# Swapping side chains on a minibinder against a DNA methyltransferase

A phenylalanine sits in a loop of methylated-DNA--protein-cysteine methyltransferase, amid a hydrophobic surface rimmed with charged residues. That surface is the target of a 63-residue minibinder. All structures and binding effects here are inferred by computation, not observed in experiments.

Target: MEDLGSDVDNAEHDEEFFSDIVSCLERYSEGDMSALEDIELDLEGTPPFFRAAWDACRTIPPGETRSYRWLAAEAGSPQAMRAAGQAMARNRFSLIIPCHRVISSDGGLGGYGGGGLGVKARLLQMELDRATSEGVP

Starting binder: MLRLIFEFDEGETVSMTLADGDELIMRARRDGDRLNVTITDSDGDTLRLSLTEEDERFFRIRR

Folding the sequences together gives this model.
């Protein structure tokens, strides 16, 4: 397997990353709400507050929500709700960083996440339905 | 029943059916060095996830 000038290893390496991500997404779509927890993510080199906000967001369990105020506090700056909203708006890795689980406390200002509000609401409903039907009440 | 079918180049479509019968459609499509994933609801609203091959350095996937 020391064929570095050979064709195949580089292509398969690249496809393994994408196919691994796709496999986790597939398990999630099939009802395995823990599938995305198999994806470890470390965004070294990003601004510390945004990294802290994204880390905090990833701790929110499927079917639960948290406010932007909670997110700002968990990221270390309780007054920085607007910056927490910007962290969610700049999330490149939807689902993996579950910004759909962060909501406005007044309900009317969900614009921090950009487009996709209908999808966001449906993802939350799906996660709640699956948590309920998987043997808890 | 929710399913995800992934597309490379020409694309496959996955539908995810909610408890009330609503549907989410997830598409994953490779375009060069990029994987684009979209989730679309029945009203056409769309959520996007985009990864590049360079992003792999941030990720570790447990089995």
């Amino acid at each position: 397997m020391e064929d570095l000038g050979s064709d195949v290893d580089n292509a398969e390496h690249d496809e393994e990353f994408f196919s691994d991500i796709v496999s986790c997404l597939e398990r999630y779509s099939e009802g395995d709400m823990s599938a995305l927890e198999d994806i470890e993510l470390d965004l070294e080199g990003t601004p510390p507050f945004f990294r802290a906000a994204w880390d905090a967001c990833r701790t929110i369990p499927p079917g639960e929500t948290r406010s932007y105020r909670w997110l700002a506090a968990e990221a270390g700056s309780p007054q920085a709700m607007r910056a927490a909203g910007q962290a969610m708006a700049r999330n490149r890795f939807s689902l993996i960083i579950p910004c759909h689980r962060v909501i406005s406390s007044d309900g009317g200002l969900g614009g921090y996440g950009g487009g996709g509000l209908g999808v966001k609401a449906r993802l939350l409903q799906m996660e709640l339905d699956r948590a309920t039907s998987e043997g808890v009440p | 029943m929710l399913r995800l079918i992934f597309e490379f180049d020409e694309g496959e479509t996955v539908s995810m059916t909610l408890a009330d019968g609503d549907e989410l459609i997830m598409r994953a499509r490779r375009d060069g060095d990029r994987l684009n994933v979209t989730i679309t609801d029945s009203d056409g609203d769309t959520l996007r996830l985009s990864l590049t091959e360079e992003d792999e350095r941030f990720f570790r996937i447990r089995r």

The binder's strands cover this residue, Phe93, and the target's neighboring helices, while its tail pairs with the target backbone from Asp38 to Asp42. Each mutant is compared with the baseline, the best design so far. All swaps are in the binder.

## Phenylalanine 58 to isoleucine

This swap is predicted to impair binding. Ile58 keeps the backbone hydrogen bond to target Asp42 but leans on Phe93 instead of Asp42 and Leu43. Farther along the tail, binder Arg63 loses its salt bridge to target Asp20.

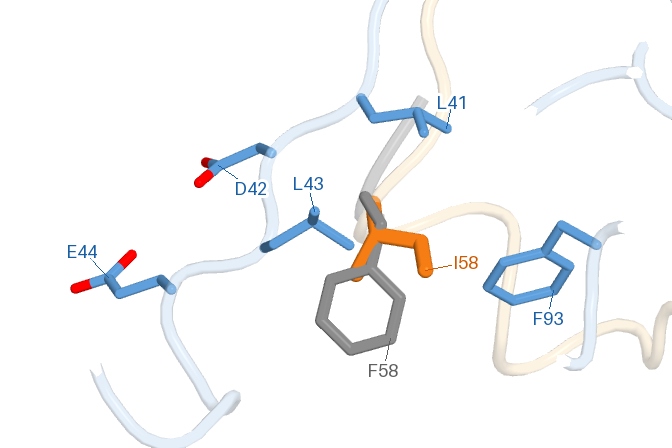
Phenylalanine 58 (gray) to isoleucine (orange), with target residues including Asp42, Leu43 and Phe93 in blue. Throughout, dashed lines are the polar contacts of just the one model drawn; the text goes by what most predictions agree on, which may be fewer bonds.

## Phenylalanine 58 to leucine

Leucine is predicted to be harmless, and the baseline stays. It shifts toward target Phe93 just as isoleucine does, so that shift alone cannot explain isoleucine's penalty. Isoleucine's branching near the backbone may suit this helical position less well.

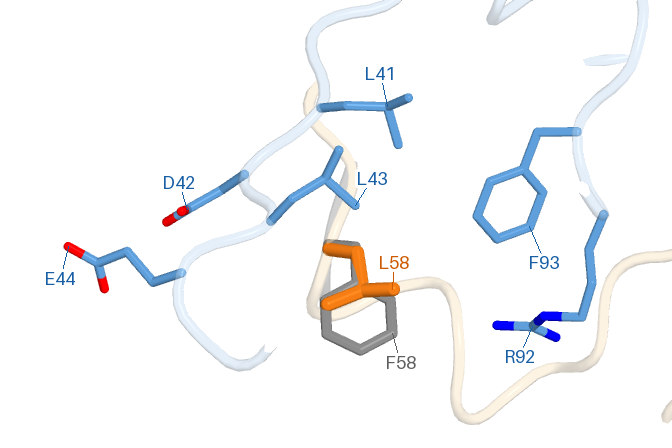
Phenylalanine 58 to leucine, near target Asp42, Leu43 and Phe93.

## Leucine 4 to serine, aspartate 55 to phenylalanine, glutamate 56 to phenylalanine

The predicted effect is strongly negative, and the binder cannot be placed reliably. In the baseline, Leu4 touches target Leu25, Asp55 pairs with target Arg92, and Glu56 hydrogen-bonds to target His13. The new side chains suit those roles poorly, but none can be singled out.

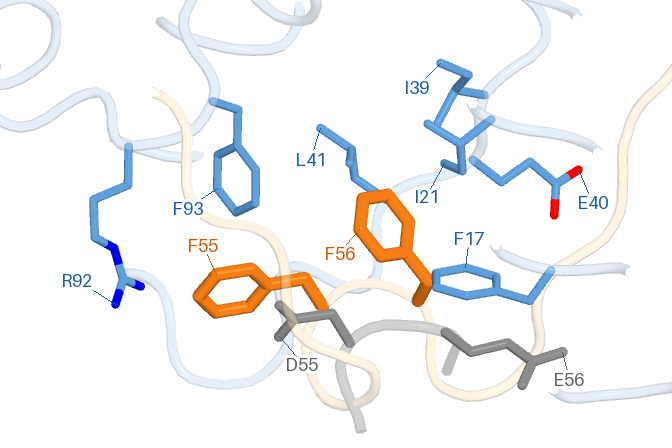
Aspartate 55 and glutamate 56 to phenylalanine, with target Phe17, Arg92 and Phe93.

## Arginine 30 to leucine, leucine 35 to tyrosine, phenylalanine 59 to leucine

This mutant is predicted to be very harmful and yields no trustworthy complex. It removes the charge that pairs with target Glu15, enlarges a side chain against Phe18 and Val22, and shrinks another nestled among Phe17, Leu41 and Phe93. Any of these could contribute.

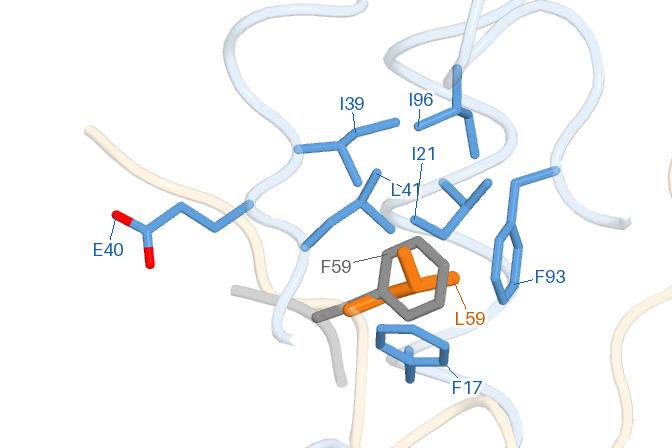
Phenylalanine 59 to leucine, with target Phe17, Leu41 and Phe93.

## Leucine 35 to tyrosine, serine 42 to glutamine, arginine 60 to histidine

These swaps are predicted to impair binding severely. Tyr35 keeps target Phe18 but loses Val22, Gln42 stays peripheral, and His60 retains only the backbone bond to target Glu40. Both mutants carrying Tyr35 fare badly, suggesting that its bulky, polar-tipped ring fits poorly, though neither isolates it.

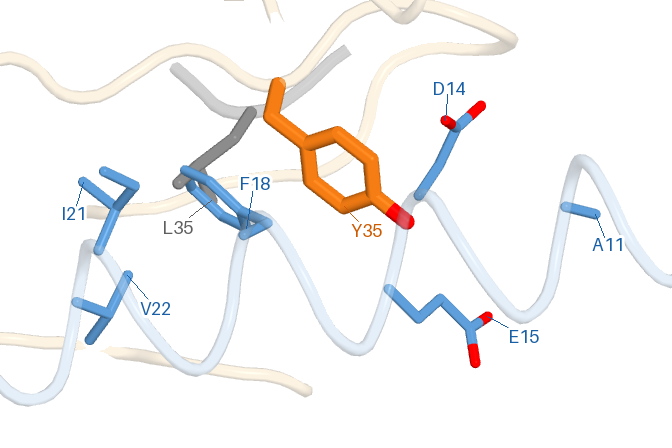
Leucine 35 to tyrosine, near target Phe18 and Val22.

## Phenylalanine 8 to tyrosine, arginine 29 to valine, glutamate 53 to alanine

The combination is predicted to improve binding and becomes the baseline. Tyr8 gains a contact with target Val22, while position 29 stays off the interface. Ala53 gives up some packing but removes a negative charge beside target Asp14. Either the new contact or reduced repulsion could explain the gain.

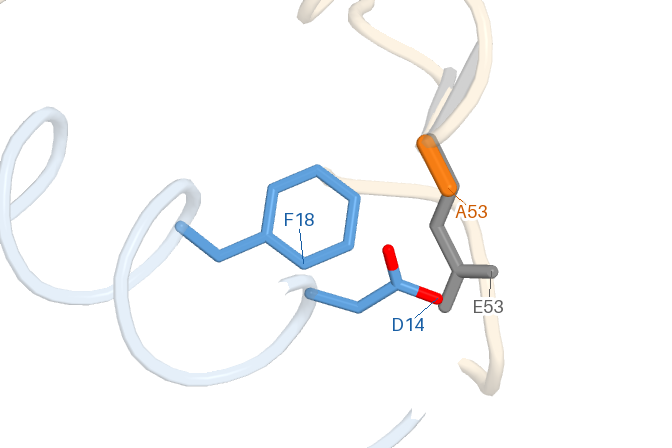
Glutamate 53 to alanine, beside target Asp14 and Phe18.

## Phenylalanine 6 to proline, aspartate 43 to glutamate, alanine 53 to serine

The predicted effect is neutral, so the baseline holds. Pro6 abandons target Val22, Leu25 and Glu26, and Glu43 loses the salt bridge to target Arg122. New contacts may compensate: Ser53 meets target Asp14, and binder Met16 reaches target Ser29 and Met126.

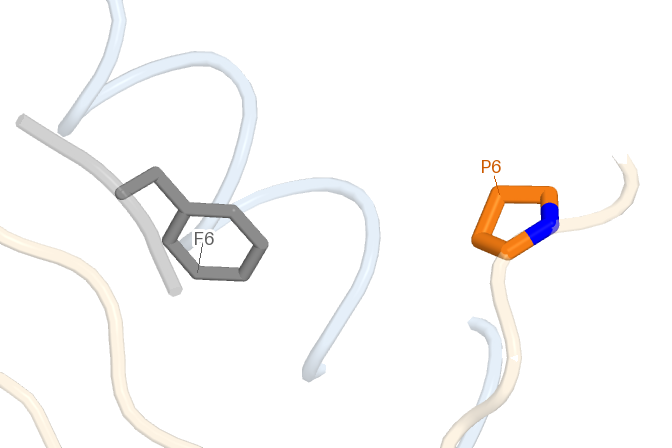
Phenylalanine 6 to proline, with the old binder overlaid on the new pose and no target residue near enough to draw.

## Leucine 4 to phenylalanine, arginine 30 to glutamate, leucine 51 to arginine

Together these are predicted to be very harmful, leaving the binder's position uncertain. On the baseline structure, Glu30 would face the like-charged target Glu15, and Arg51 would bring charge to hydrophobic target Ile21 and Phe93. Phe4 might also crowd target Tyr28 and Met126.

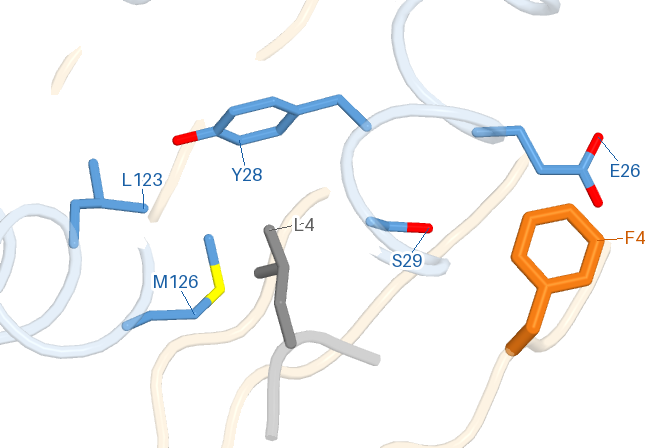
Leucine 4 to phenylalanine, overlaid on the earlier pose near target Tyr28, Ser29 and Met126.

## Isoleucine 61 to valine

Trimming this side chain is predicted to impair binding. Ile61 rests against target Asp20 and Ile39, whereas valine finds no lasting partner. Binder Arg48 also loses its hydrogen bond to target Ser94, so the shorter residue may alter how the whole binder sits.

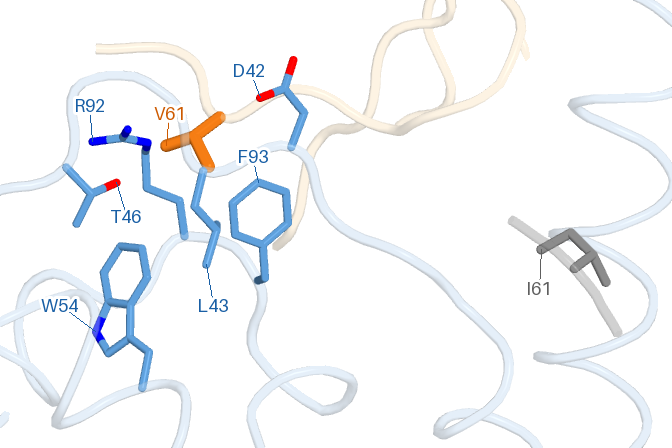
Isoleucine 61 to valine, with the old binder overlaid on the new pose and target Asp42, Leu43 and Phe93 drawn.

## Serine 42 to alanine, glutamate 56 to arginine, phenylalanine 58 to arginine

This mutant is predicted to be harmless but is not kept. Arg56 forms a salt bridge with target Asp14, Arg58 trades packing for hydrogen bonds to the target backbone at Asp42 and Glu44, and Ala42 lies clear. Binder Leu49 loses target Leu25 and Ile96, so gains and losses may cancel.

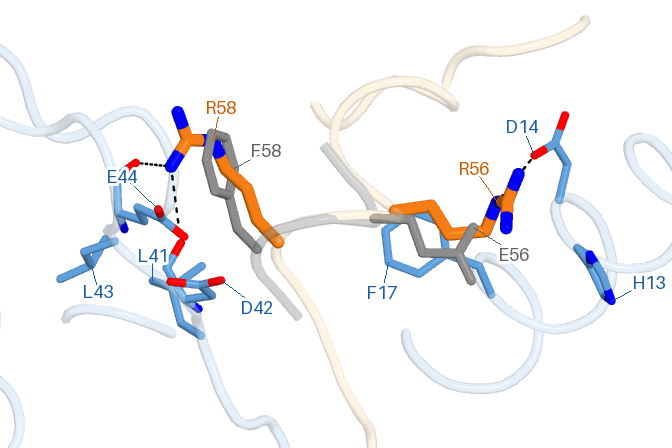
Glutamate 56 and phenylalanine 58 to arginine, with target Asp14, Asp42 and Glu44.

## Methionine 1 to isoleucine, arginine 34 to glutamate, leucine 47 to methionine

Predicted binding is essentially unchanged, and the baseline stays. Ile1 still meets target Asp129, and Glu34 only grazes target Phe18. Met47 keeps target Ser94 and Val119 while exchanging Lys120 for Leu123, so it fills much the same role as leucine.

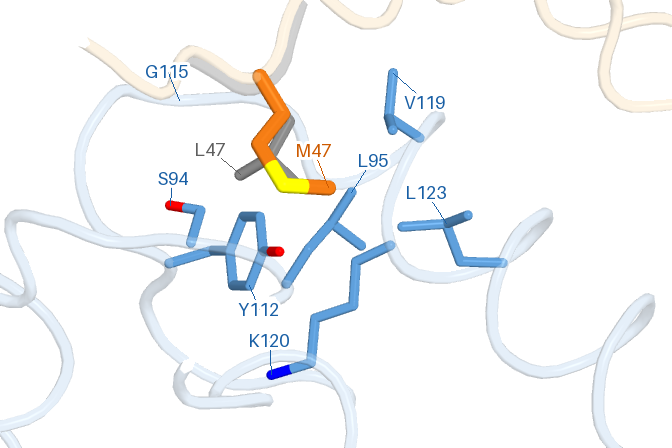
Leucine 47 to methionine, among target Ser94, Val119 and Leu123.

## Aspartate 22 to asparagine, glycine 32 to alanine, glutamate 56 to methionine

These swaps are predicted to be harmless and are not carried forward. Loop positions 22 and 32 hardly engage the target. Met56 removes a like charge beside target Asp14 but gives up the hydrogen bond to His13, plausibly an even trade.

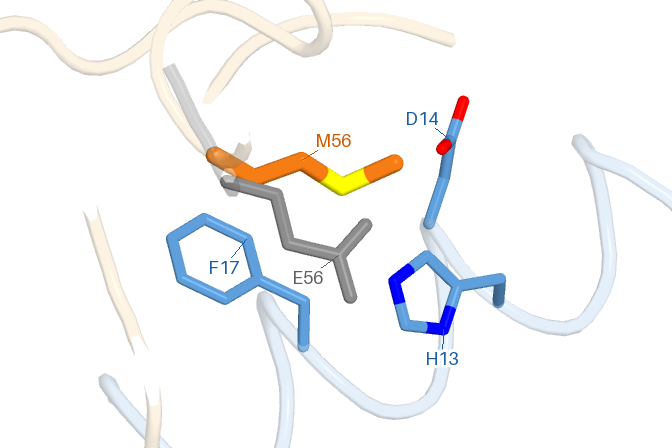
Glutamate 56 to methionine, beside target His13, Asp14 and Phe17.

## Leucine 47 to tyrosine, leucine 49 to lysine, phenylalanine 59 to lysine

The predicted effect is strongly negative. Tyr47 turns toward target Tyr112, Lys49 loses target Leu25, Phe93 and Ile96, and Lys59 vacates the phenylalanine's pocket. Putting charges on such hydrophobic ground is the likely cost, though the swaps are not tested separately.

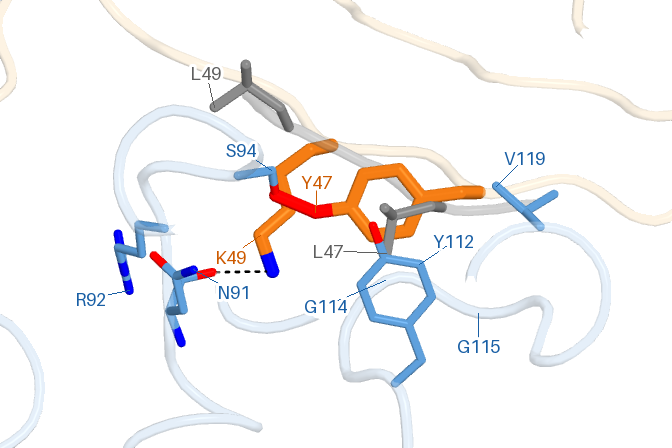
Leucine 47 to tyrosine and leucine 49 to lysine, near target Ser94, Tyr112 and Val119.

## Glutamate 56 to tyrosine

Tyrosine is predicted to be harmful. It leaves target His13, reaches Ile21 and Ile39 on the target, and hydrogen-bonds to Asp20. Meanwhile binder Phe58 loses its backbone bond to target Asp42, suggesting that the ring gains its contacts at a neighbor's expense.

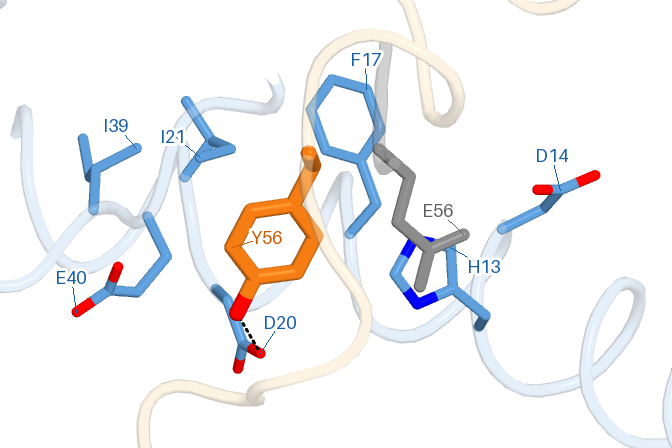
Glutamate 56 to tyrosine, with target Phe17, Asp20, Ile21 and Ile39.

## Glutamate 56 to arginine

On its own, this swap is predicted to be helpful, and it joins the baseline. Arg56 still lies against target His13 and Phe17, now hydrogen-bonding to Asn10 and forming a salt bridge with Asp14. Turning repulsion into attraction probably explains the gain, which the accompanying swaps may have masked in the earlier Arg56 mutant.

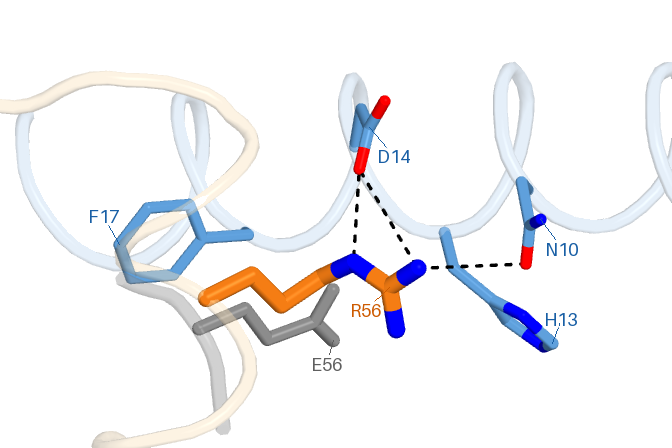
Glutamate 56 to arginine, with target Asn10, His13, Asp14 and Phe17.

## Leucine 4 to methionine, glycine 21 to proline, leucine 47 to methionine

The predicted effect is positive, and all three swaps are kept. Met4 retains target Tyr28, Ser29 and Met126, while Met47 again reaches target Leu123. Pro21 just brushes target Arg122 and may stiffen its own loop. These small contact changes do not clearly explain the gain.

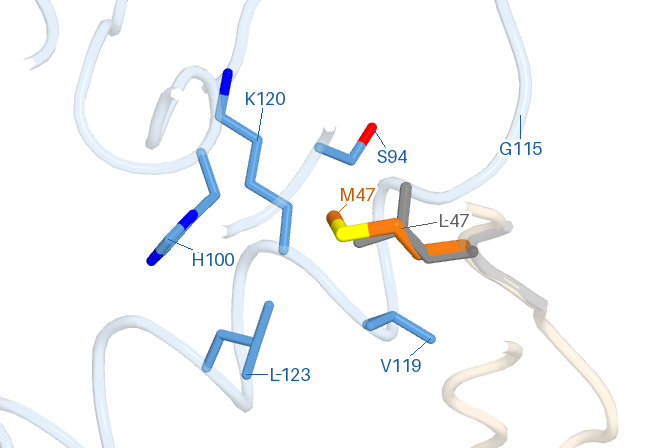
Leucine 47 to methionine, near target Ser94, Val119 and Leu123.

## Methionine 1 to serine, glutamate 12 to proline, phenylalanine 59 to leucine

This mutant is predicted to be harmless, leaving the baseline in place. Ser1 loosens from target Asp129, and Pro12 lies outside the interface. Leu59 keeps the pocket contacts except target Ile96, hinting that it was not solely responsible for the earlier Leu59 mutant's poor showing.

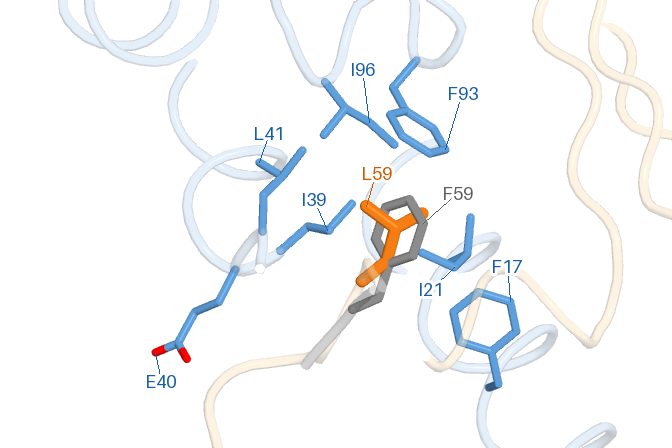
Phenylalanine 59 to leucine, among target Phe17, Leu41, Phe93 and Ile96.

## What this target wants from a binder

The best design carries Met4, Tyr8, Pro21, Val29, Met47, Ala53 and Arg56. Together they are predicted to improve binding greatly over the start, with a confidently modeled interface.

Final binder: MLRMIFEYDEGETVSMTLADPDELIMRAVRDGDRLNVTITDSDGDTMRLSLTAEDRRFFRIRR

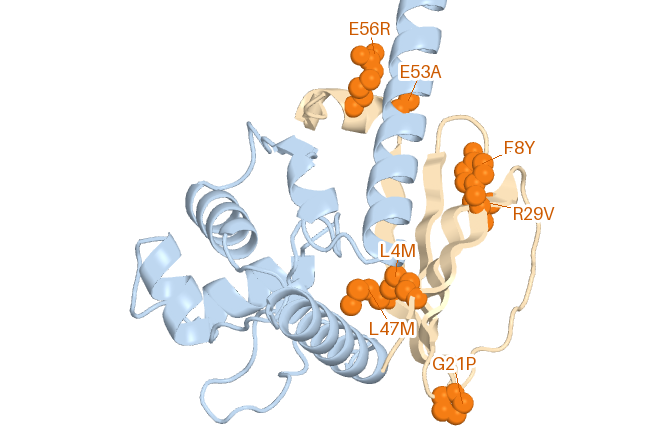
The final complex, with the target pale blue, the binder pale orange and changed side chains as orange spheres.

The predictions favor a hydrophobic center. Binder Leu49, Leu51 and Phe59 surround target Phe93, Leu35 covers target Phe18 and Val22, and Ile39 and Met47 meet target Val119 and Leu123. Leucine appears tolerable at 59, while 61 prefers isoleucine to valine. Binder positions 58, 60 and 62 supply backbone hydrogen bonds along the target's strand.

At the rim, the predictions favor complementary charges, most clearly Arg56 opposite target Asp14, with an uncharged residue at 53. The best design also pairs Arg30 with target Glu15, Asp55 with target Arg92, and Asp41 with target Arg122.

The models argue against isoleucine at 58 and tyrosine at 56. Less certainly, because those swaps come in groups, they also disfavor tyrosine at 35, losing the charge pairs at 30 and 55, and positive charges at 49, 51 or 59.